Antibody Fv variants against sulfur reduction protein DsrE

The target is sulfur reduction protein DsrE from the TACK group: METLTIIVNGAPYGDEQVWNALRLATASISASIGMAVNVFLLGDSVSAAKKGQKTPEGYYNLEKMLRDLLANGAKVAACGTCLNSRAIPKEDLIEGIELGTMLKLAGWIKESTKVLSF

The starting Fv, with each chain numbered sequentially, is: VH: EVQLVQSGAEVKKPGESLKISCKGSGYTSTDLSIGWVRQMPGKGLEWMGIIKSGNSFTRYSPSFQGQVTISADKSITTAYLQWSSLKASDTAMYYCARYDVENDEFTMHWGQGTLVTVSS VL: DIVMTQTPLSSPVTLGQPASISCRSSQSLLSSLGITMLYWLQQRPGQPPRLLIYEVSKRASGVPDRFSGSGAGTDFTLKISRVEAEDVGVYYCMQLLHLPFTFGGGTKVEIK

Computed backbone of the complex, before any changes:
Amino acid sequence: METLTIIVNGAPYGDEQVWNALRLATASISASIGMAVNVFLLGDSVSAAKKGQKTPEGYYNLEKMLRDLLANGAKVAACGTCLNSRAIPKEDLIEGIELGTMLKLAGWIKESTKVLSF
Amino acid sequence: EVQLVQSGAEVKKPGESLKISCKGSGYTSTDLSIGWVRQMPGKGLEWMGIIKSGNSFTRYSPSFQGQVTISADKSITTAYLQWSSLKASDTAMYYCARYDVENDEFTMHWGQGTLVTVSS
Amino acid sequence: DIVMTQTPLSSPVTLGQPASISCRSSQSLLSSLGITMLYWLQQRPGQPPRLLIYEVSKRASGVPDRFSGSGAGTDFTLKISRVEAEDVGVYYCMQLLHLPFTFGGGTKVEIK
Repeated sequence: METLTIIVNGAPYGDEQVWNALRLATASISASIGMAVNVFLLGDSVSAAKKGQKTPEGYYNLEKMLRDLLANGAKVAACGTCLNSRAIPKEDLIEGIELGTMLKLAGWIKESTKVLSF
Repeated sequence: EVQLVQSGAEVKKPGESLKISCKGSGYTSTDLSIGWVRQMPGKGLEWMGIIKSGNSFTRYSPSFQGQVTISADKSITTAYLQWSSLKASDTAMYYCARYDVENDEFTMHWGQGTLVTVSS
Repeated sequence: DIVMTQTPLSSPVTLGQPASISCRSSQSLLSSLGITMLYWLQQRPGQPPRLLIYEVSKRASGVPDRFSGSGAGTDFTLKISRVEAEDVGVYYCMQLLHLPFTFGGGTKVEIK
């Protein structure tokens, strides 16, 4: 079984980059593909890690996608420096999302068989 | 051909420990994603838990949390189900299962089952 | 956890007659990929389970076309158009959307 690390940079709901990153993560961790998946949120994408997201009916919900990924065994981290710069405290994060550092990301990259950035 | 081969049947007494195995073959990777399923005599299937060795992830069904240990040795493509102290109620058939994609179609691979009998 | 509820518990059937098995999930099984993660298994007496239907309606390789699956969202059905002696066994629905994966309680199909 291969390990995929996905680095996510795009703005949540500002374009489709975060959405497509999480769709790929979802497919990759699925029973049929069976990869281990790490998701690292950088920059503006750290706002996707906040709980309490509400989207119009028919729209995707990044919180739901992240909660589903965590429930299926993905590791998810949000850059601590990026969160601080955006005044997002740890208690506002979806339960199970880890605080991330560049050292953690480098470790995930070193251990992964595939690395993608969105 | 992907195959899951389980260790043989076990007859044990309450309080004894036990570790049963599920060895995969026909894979291109030593990483494992193996689920364990219990079937008590005359009863349905119960999903016990999974191990994904790639990122050291384990998840147990709530009713099995703390009751068993699921582990893997990816160097020999083997997953394990383990009890520290067996009870008579652990008497059951135990299956391992893995999901794959073959020729762009979903497939399941099931081990042959390991019968565990725990009696005084 | 996603709860899977099957009915009936037992389905005695005359050879050559249809059988129908219902499965309901406690939440939608539609994934963000547009795939509904509902599966049907058959367990013949004394054998391990085998995959019968994947993703609601797709037959696994080697499964006769008398088996069909249907449904959407939370309500699903497995049908056997003409039950044969080899179809005796227990049928389970299963969801693969979220861990822990969960089974329905099973439906025993038997010849009366």

All structures and binding effects described here are computed predictions, and none has been measured in an experiment.

Problem 1. How does the replacement L32G in heavy-chain CDR-H1 compare with the starting design?

Solution. It ranks better and becomes the incumbent. Heavy-chain Leu32 only grazes target Met1, while Gly32 lies lightly against target Ala31, Ser32 and Ile33. Heavy-chain Ser33 gains a hydrogen bond to the backbone of target Ala31. Target Ala71 loses its hydrogen bond with heavy-chain Arg59, but gains packing from light-chain His98 and a backbone hydrogen bond with light-chain Leu99. Removing the side chain may let the Fv settle differently on the target.

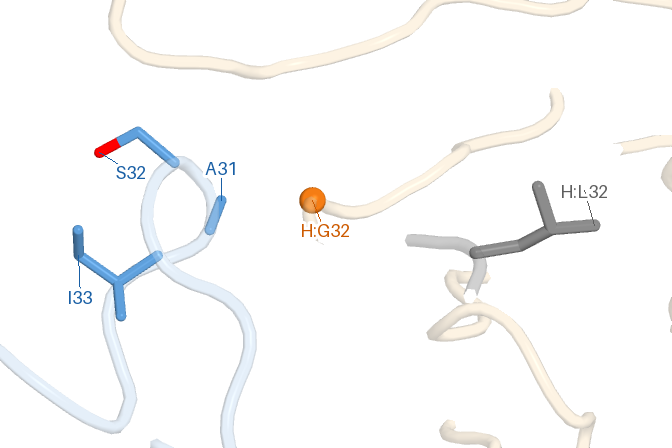
Heavy-chain L32G is shown with the old binder laid onto the new pose, the old side chain in gray, the new residue in orange and target Ala31, Ser32 and Ile33 in blue. In every panel, a dashed line is a polar contact in that particular model; the text counts only contacts that most of the models share.

Problem 2. What does F106Y do in heavy-chain CDR-H3?

Solution. It is predicted to weaken binding, so Phe106 stays. Either ring packs against target Ser32, but with tyrosine the backbone hydrogen bond between light-chain Leu99 and target Ala71 disappears. The added hydroxyl finds no hydrogen-bond partner on the target and may nudge the pose.

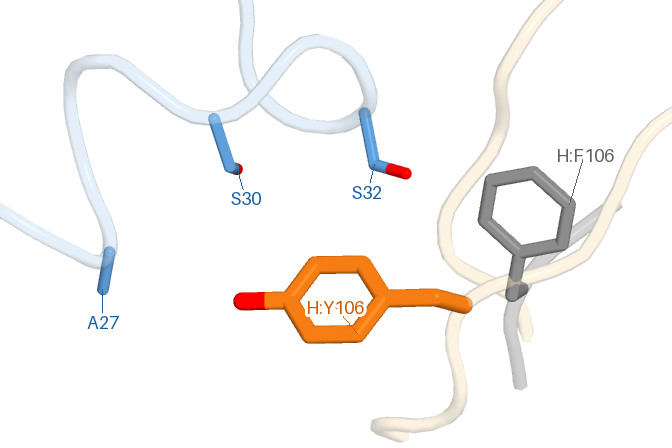
Heavy-chain F106Y is shown with target Ala27, Ser30 and Ser32.

Problem 3. In the same loop, how does heavy-chain Y99W fare?

Solution. It ranks far worse and is dropped. Heavy-chain Tyr99 rests against target Ala31, whereas the tryptophan variant cannot be placed reliably on the target, so its contacts are unknown. The larger ring system may not fit the space that tyrosine occupies.

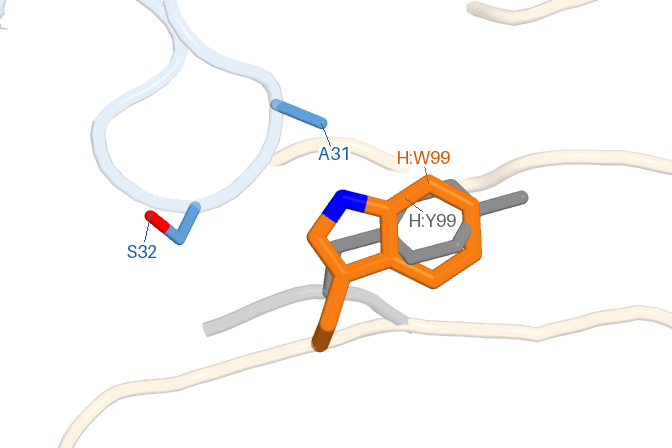
Heavy-chain Y99W is laid onto the earlier design's pose beside target Ala31 and Ser32.

Problem 4. What follows from L33N in light-chain CDR-L1?

Solution. Predicted binding is greatly reduced, and the incumbent stands. Light-chain Leu33 lies against Arg23, Thr26 and Ala27 of a target helix, and with asparagine no dependable complex emerges. A polar amide is probably a poor substitute for leucine against the methyl and methylene groups of this patch.

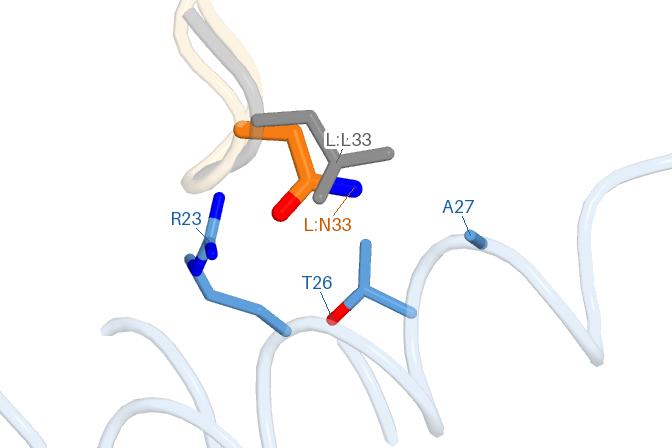
Light-chain L33N appears with target Arg23, Thr26 and Ala27.

Problem 5. This step puts a small side chain into CDR-H3 with heavy-chain Y99S. What is the effect?

Solution. The replacement is predicted to be strongly deleterious and is not kept. Serine removes the ring that covers target Ala31, and the variant's pose is uncertain. Since both a larger and a smaller residue do badly, the site seems to need something close to tyrosine's size and shape.

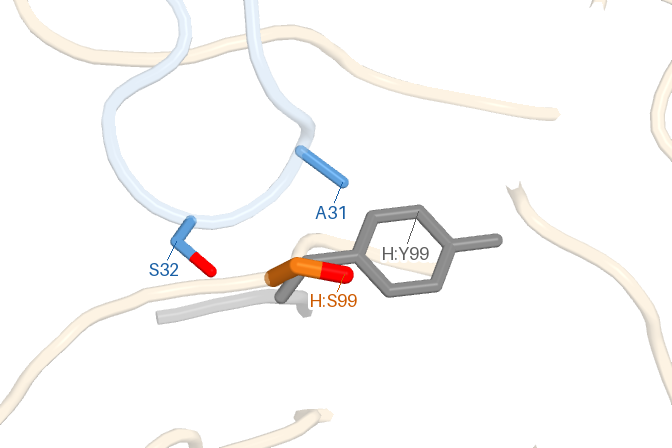
Heavy-chain Y99S is shown beside target Ala31 and Ser32.

Problem 6. How does light-chain L33Y, an aromatic replacement in CDR-L1, compare with the incumbent?

Solution. It ranks far worse, so Leu33 remains. Leucine's fit against target Arg23, Thr26 and Ala27 gives way to a complex too uncertain to interpret. Together with the asparagine result, this suggests that the helix surface prefers a medium-sized aliphatic group.

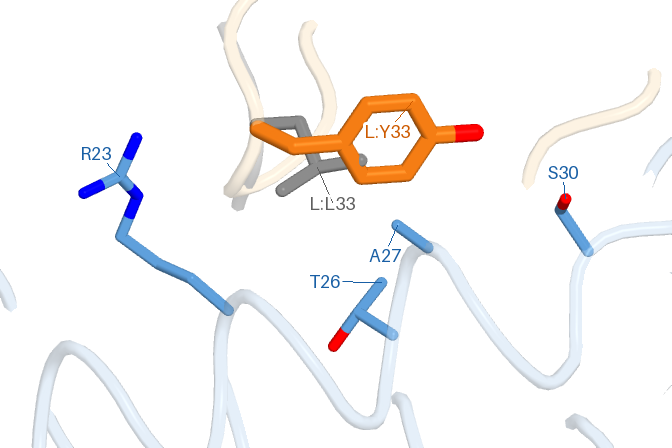
Light-chain L33Y is drawn with target Arg23, Thr26, Ala27 and Ser30.

Problem 7. What happens with D31S in heavy-chain CDR-H1?

Solution. The variant is predicted to bind much more tightly and becomes the incumbent. Before this step, heavy-chain Asp31 sits close to target Glu2, bringing negative charges together. Serine is uncharged and only brushes target Ser32 and Ile33. The gain therefore probably comes from relieving repulsion, since the new side chain offers little contact of its own.

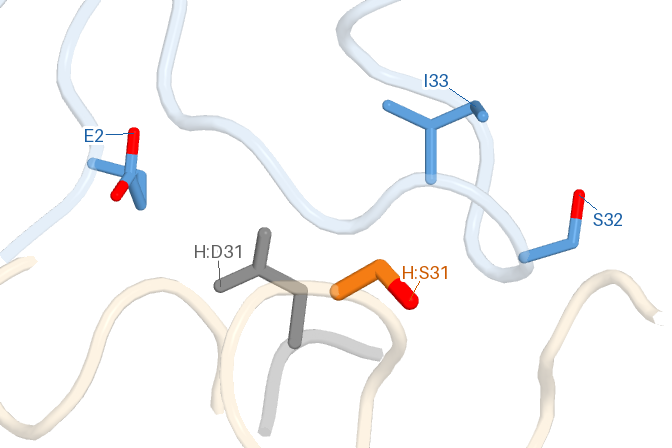
Heavy-chain D31S is shown with target Glu2, Ser32 and Ile33.

Problem 8. How does S32V in light-chain CDR-L1 affect the design?

Solution. Predicted binding is reduced, and the replacement is discarded. Light-chain Ser32 hydrogen-bonds to target Thr26 and packs against target Met65. Valine touches both, but its side chain cannot form the hydrogen bond. It may also be too bulky for a spot so close to the target helices.

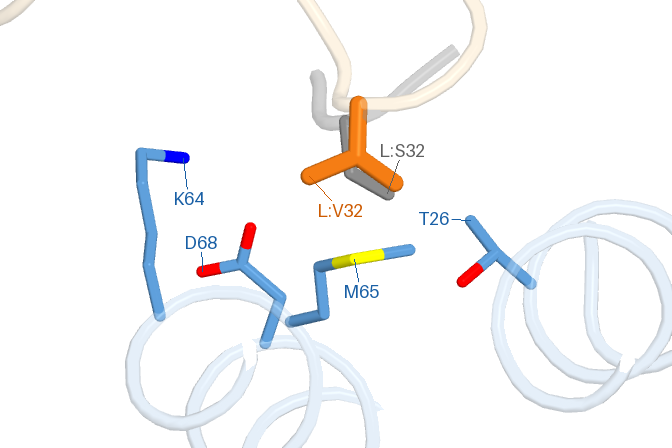
Light-chain S32V appears among target Thr26, Lys64, Met65 and Asp68.

Problem 9. What is the effect of F57W in heavy-chain CDR-H2?

Solution. It is predicted to be beneficial and is carried forward. Tryptophan lies against target Ala36 and Gly73, as phenylalanine does. Nearby, heavy-chain Gly54 gains a backbone hydrogen bond with target Met1, and heavy-chain Asn55 packs against that same residue. The broader ring plausibly covers the small alanine and glycine more fully, and it may shift the loop as well.

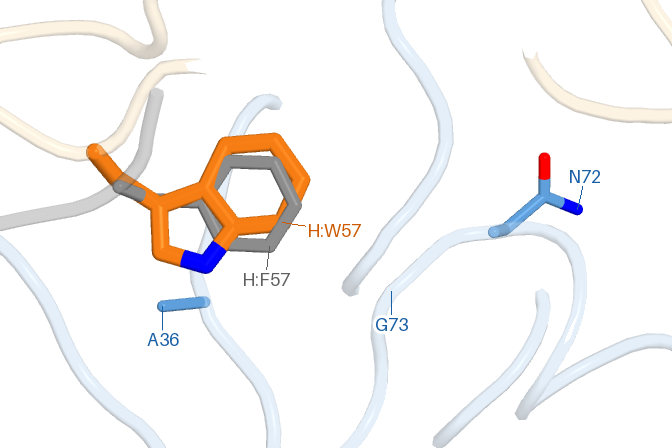
Heavy-chain F57W is drawn with target Ala36, Asn72 and Gly73.

Problem 10. Back in CDR-L1, how does light-chain S32G fare?

Solution. It is predicted to strengthen binding and joins the incumbent. Serine's hydrogen bond to target Thr26 is lost, and glycine makes only glancing contact with target Arg23, Met65 and Asp68, so the contacts alone do not explain the gain. With glycine ahead of serine and valine behind it, small size or backbone freedom seems to matter more here than the hydrogen bond.

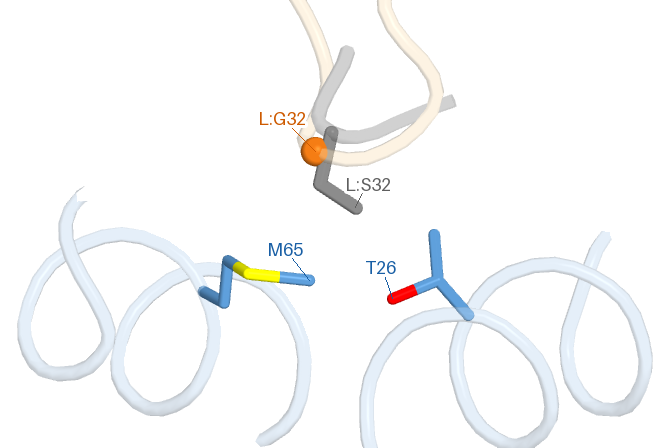
Light-chain S32G is shown beside target Thr26 and Met65.

Problem 11. With glycine now next to it, what does light-chain L33Y do?

Solution. The variant is predicted to bind far more weakly, and leucine again stays. This time tyrosine can be placed, and it meets the same target residues as leucine: Arg23, Thr26 and Ala27. However, backbone hydrogen bonds are lost between heavy-chain Gly32 and target Ser32, and between light-chain Leu99 and target Ala71. The larger ring may prop the Fv away from the target, disturbing both chains while keeping its own contacts.

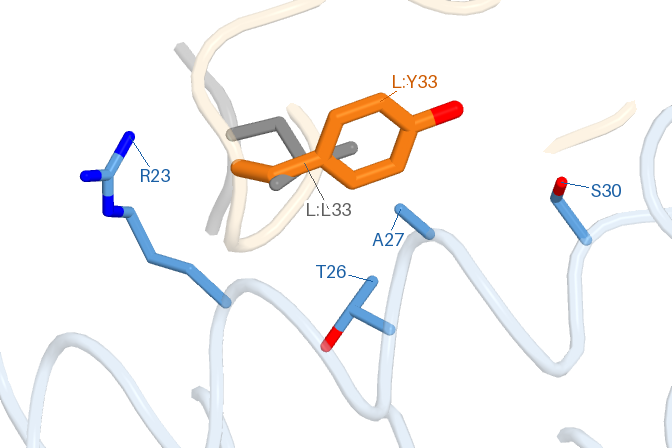
Light-chain L33Y appears with target Arg23, Thr26, Ala27 and Ser30.

Problem 12. This step adds a positive charge to CDR-H2 with heavy-chain S53K. What results?

Solution. The replacement is predicted to be roughly neutral, and the incumbent is retained. Heavy-chain Ser53 is only in marginal contact with target Glu2 and Gly34. Lysine skims Gly34 and forms no salt bridge with Glu2, which suggests that a nearby opposite charge is of little use unless the side chain engages it.

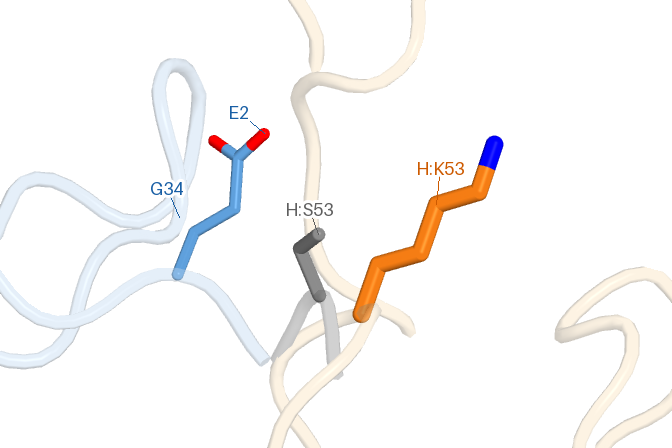
Heavy-chain S53K is drawn with target Glu2 and Gly34.

Problem 13. How does L99N in light-chain CDR-L3 compare?

Solution. It ranks far worse and is set aside. Light-chain Leu99 packs against target Asn72, while its backbone hydrogen-bonds to that residue and to the backbone of target Ala71. Asparagine keeps the backbone bond to Asn72 and adds one from its side chain, but loses the packing and the bond to Ala71. The new polar contact apparently cannot make up for leucine's close fit.

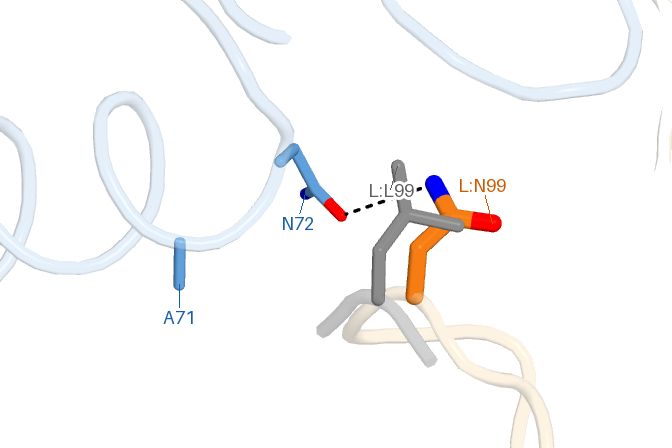
Light-chain L99N is shown with target Ala71 and Asn72.

Problem 14. What does H98L do at the neighboring position of light-chain CDR-L3?

Solution. Predicted binding is essentially unchanged, so His98 stays. Histidine hydrogen-bonds to target Asp68 and packs against it and target Ala71, while leucine keeps only the packing with Asp68. Hydrogen bonds from the backbones of light-chain Leu30 and Leu99 to target Lys64 and Ala71, respectively, also disappear. The contacts do not explain why these losses cost so little, and the result cautions against blaming the Ala71 bond alone in earlier steps.

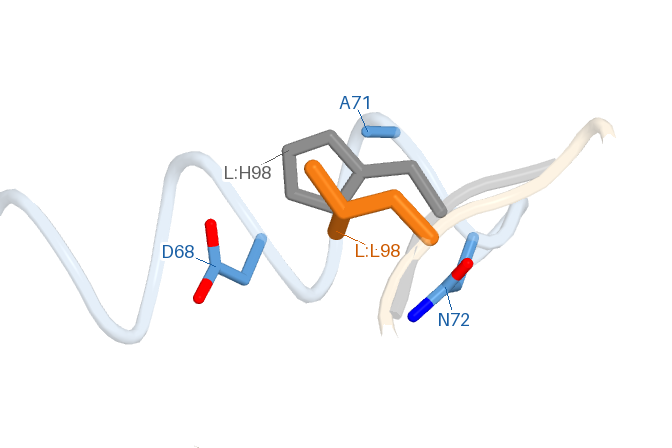
Light-chain H98L appears beside target Asp68, Ala71 and Asn72.

The best design overall is the incumbent from step 10, which carries heavy-chain D31S, L32G and F57W and light-chain S32G. It ranks far better than the start, and its interface is predicted with confidence.

Its sequence is: VH: EVQLVQSGAEVKKPGESLKISCKGSGYTSTSGSIGWVRQMPGKGLEWMGIIKSGNSWTRYSPSFQGQVTISADKSITTAYLQWSSLKASDTAMYYCARYDVENDEFTMHWGQGTLVTVSS VL: DIVMTQTPLSSPVTLGQPASISCRSSQSLLSGLGITMLYWLQQRPGQPPRLLIYEVSKRASGVPDRFSGSGAGTDFTLKISRVEAEDVGVYYCMQLLHLPFTFGGGTKVEIK

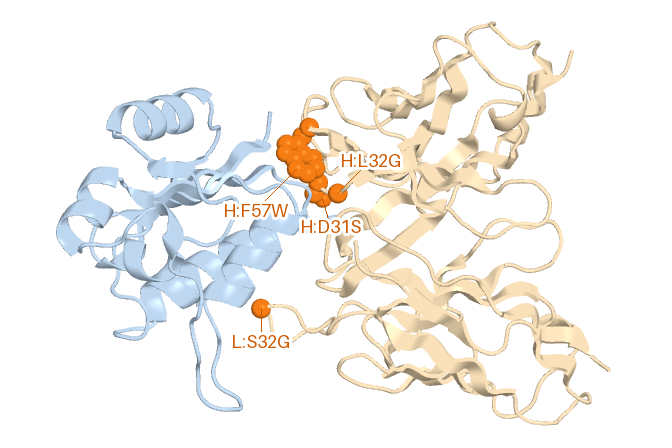
The whole final complex is shown with the target in pale blue, the binder in pale orange and the side chains that differ from the start as orange spheres.

The predictions favor a binder whose heavy chain holds the target loop around Ala31 and Ser32 while its light chain covers the adjoining helices. The most sensitive positions tested are heavy-chain Tyr99 on target Ala31, light-chain Leu33 on target Arg23, Thr26 and Ala27, and light-chain Leu99 on target Asn72. They appear to need the tyrosine ring at the first and medium-sized aliphatic side chains at the other two. Elsewhere in the heavy chain, tryptophan is preferred to phenylalanine at position 57, over target Ala36 and Gly73, and phenylalanine to tyrosine at position 106, against target Ser32.

The predictions also favor glycine at position 32 of both antibody chains and a small, uncharged residue at heavy-chain position 31, while heavy-chain position 53 and light-chain position 98 tolerate the replacements tried. They argue against a negative charge near target Glu2, a large change of size at heavy-chain position 99, extra bulk at light-chain positions 32 and 33, and a polar amide in place of light-chain Leu33 or Leu99.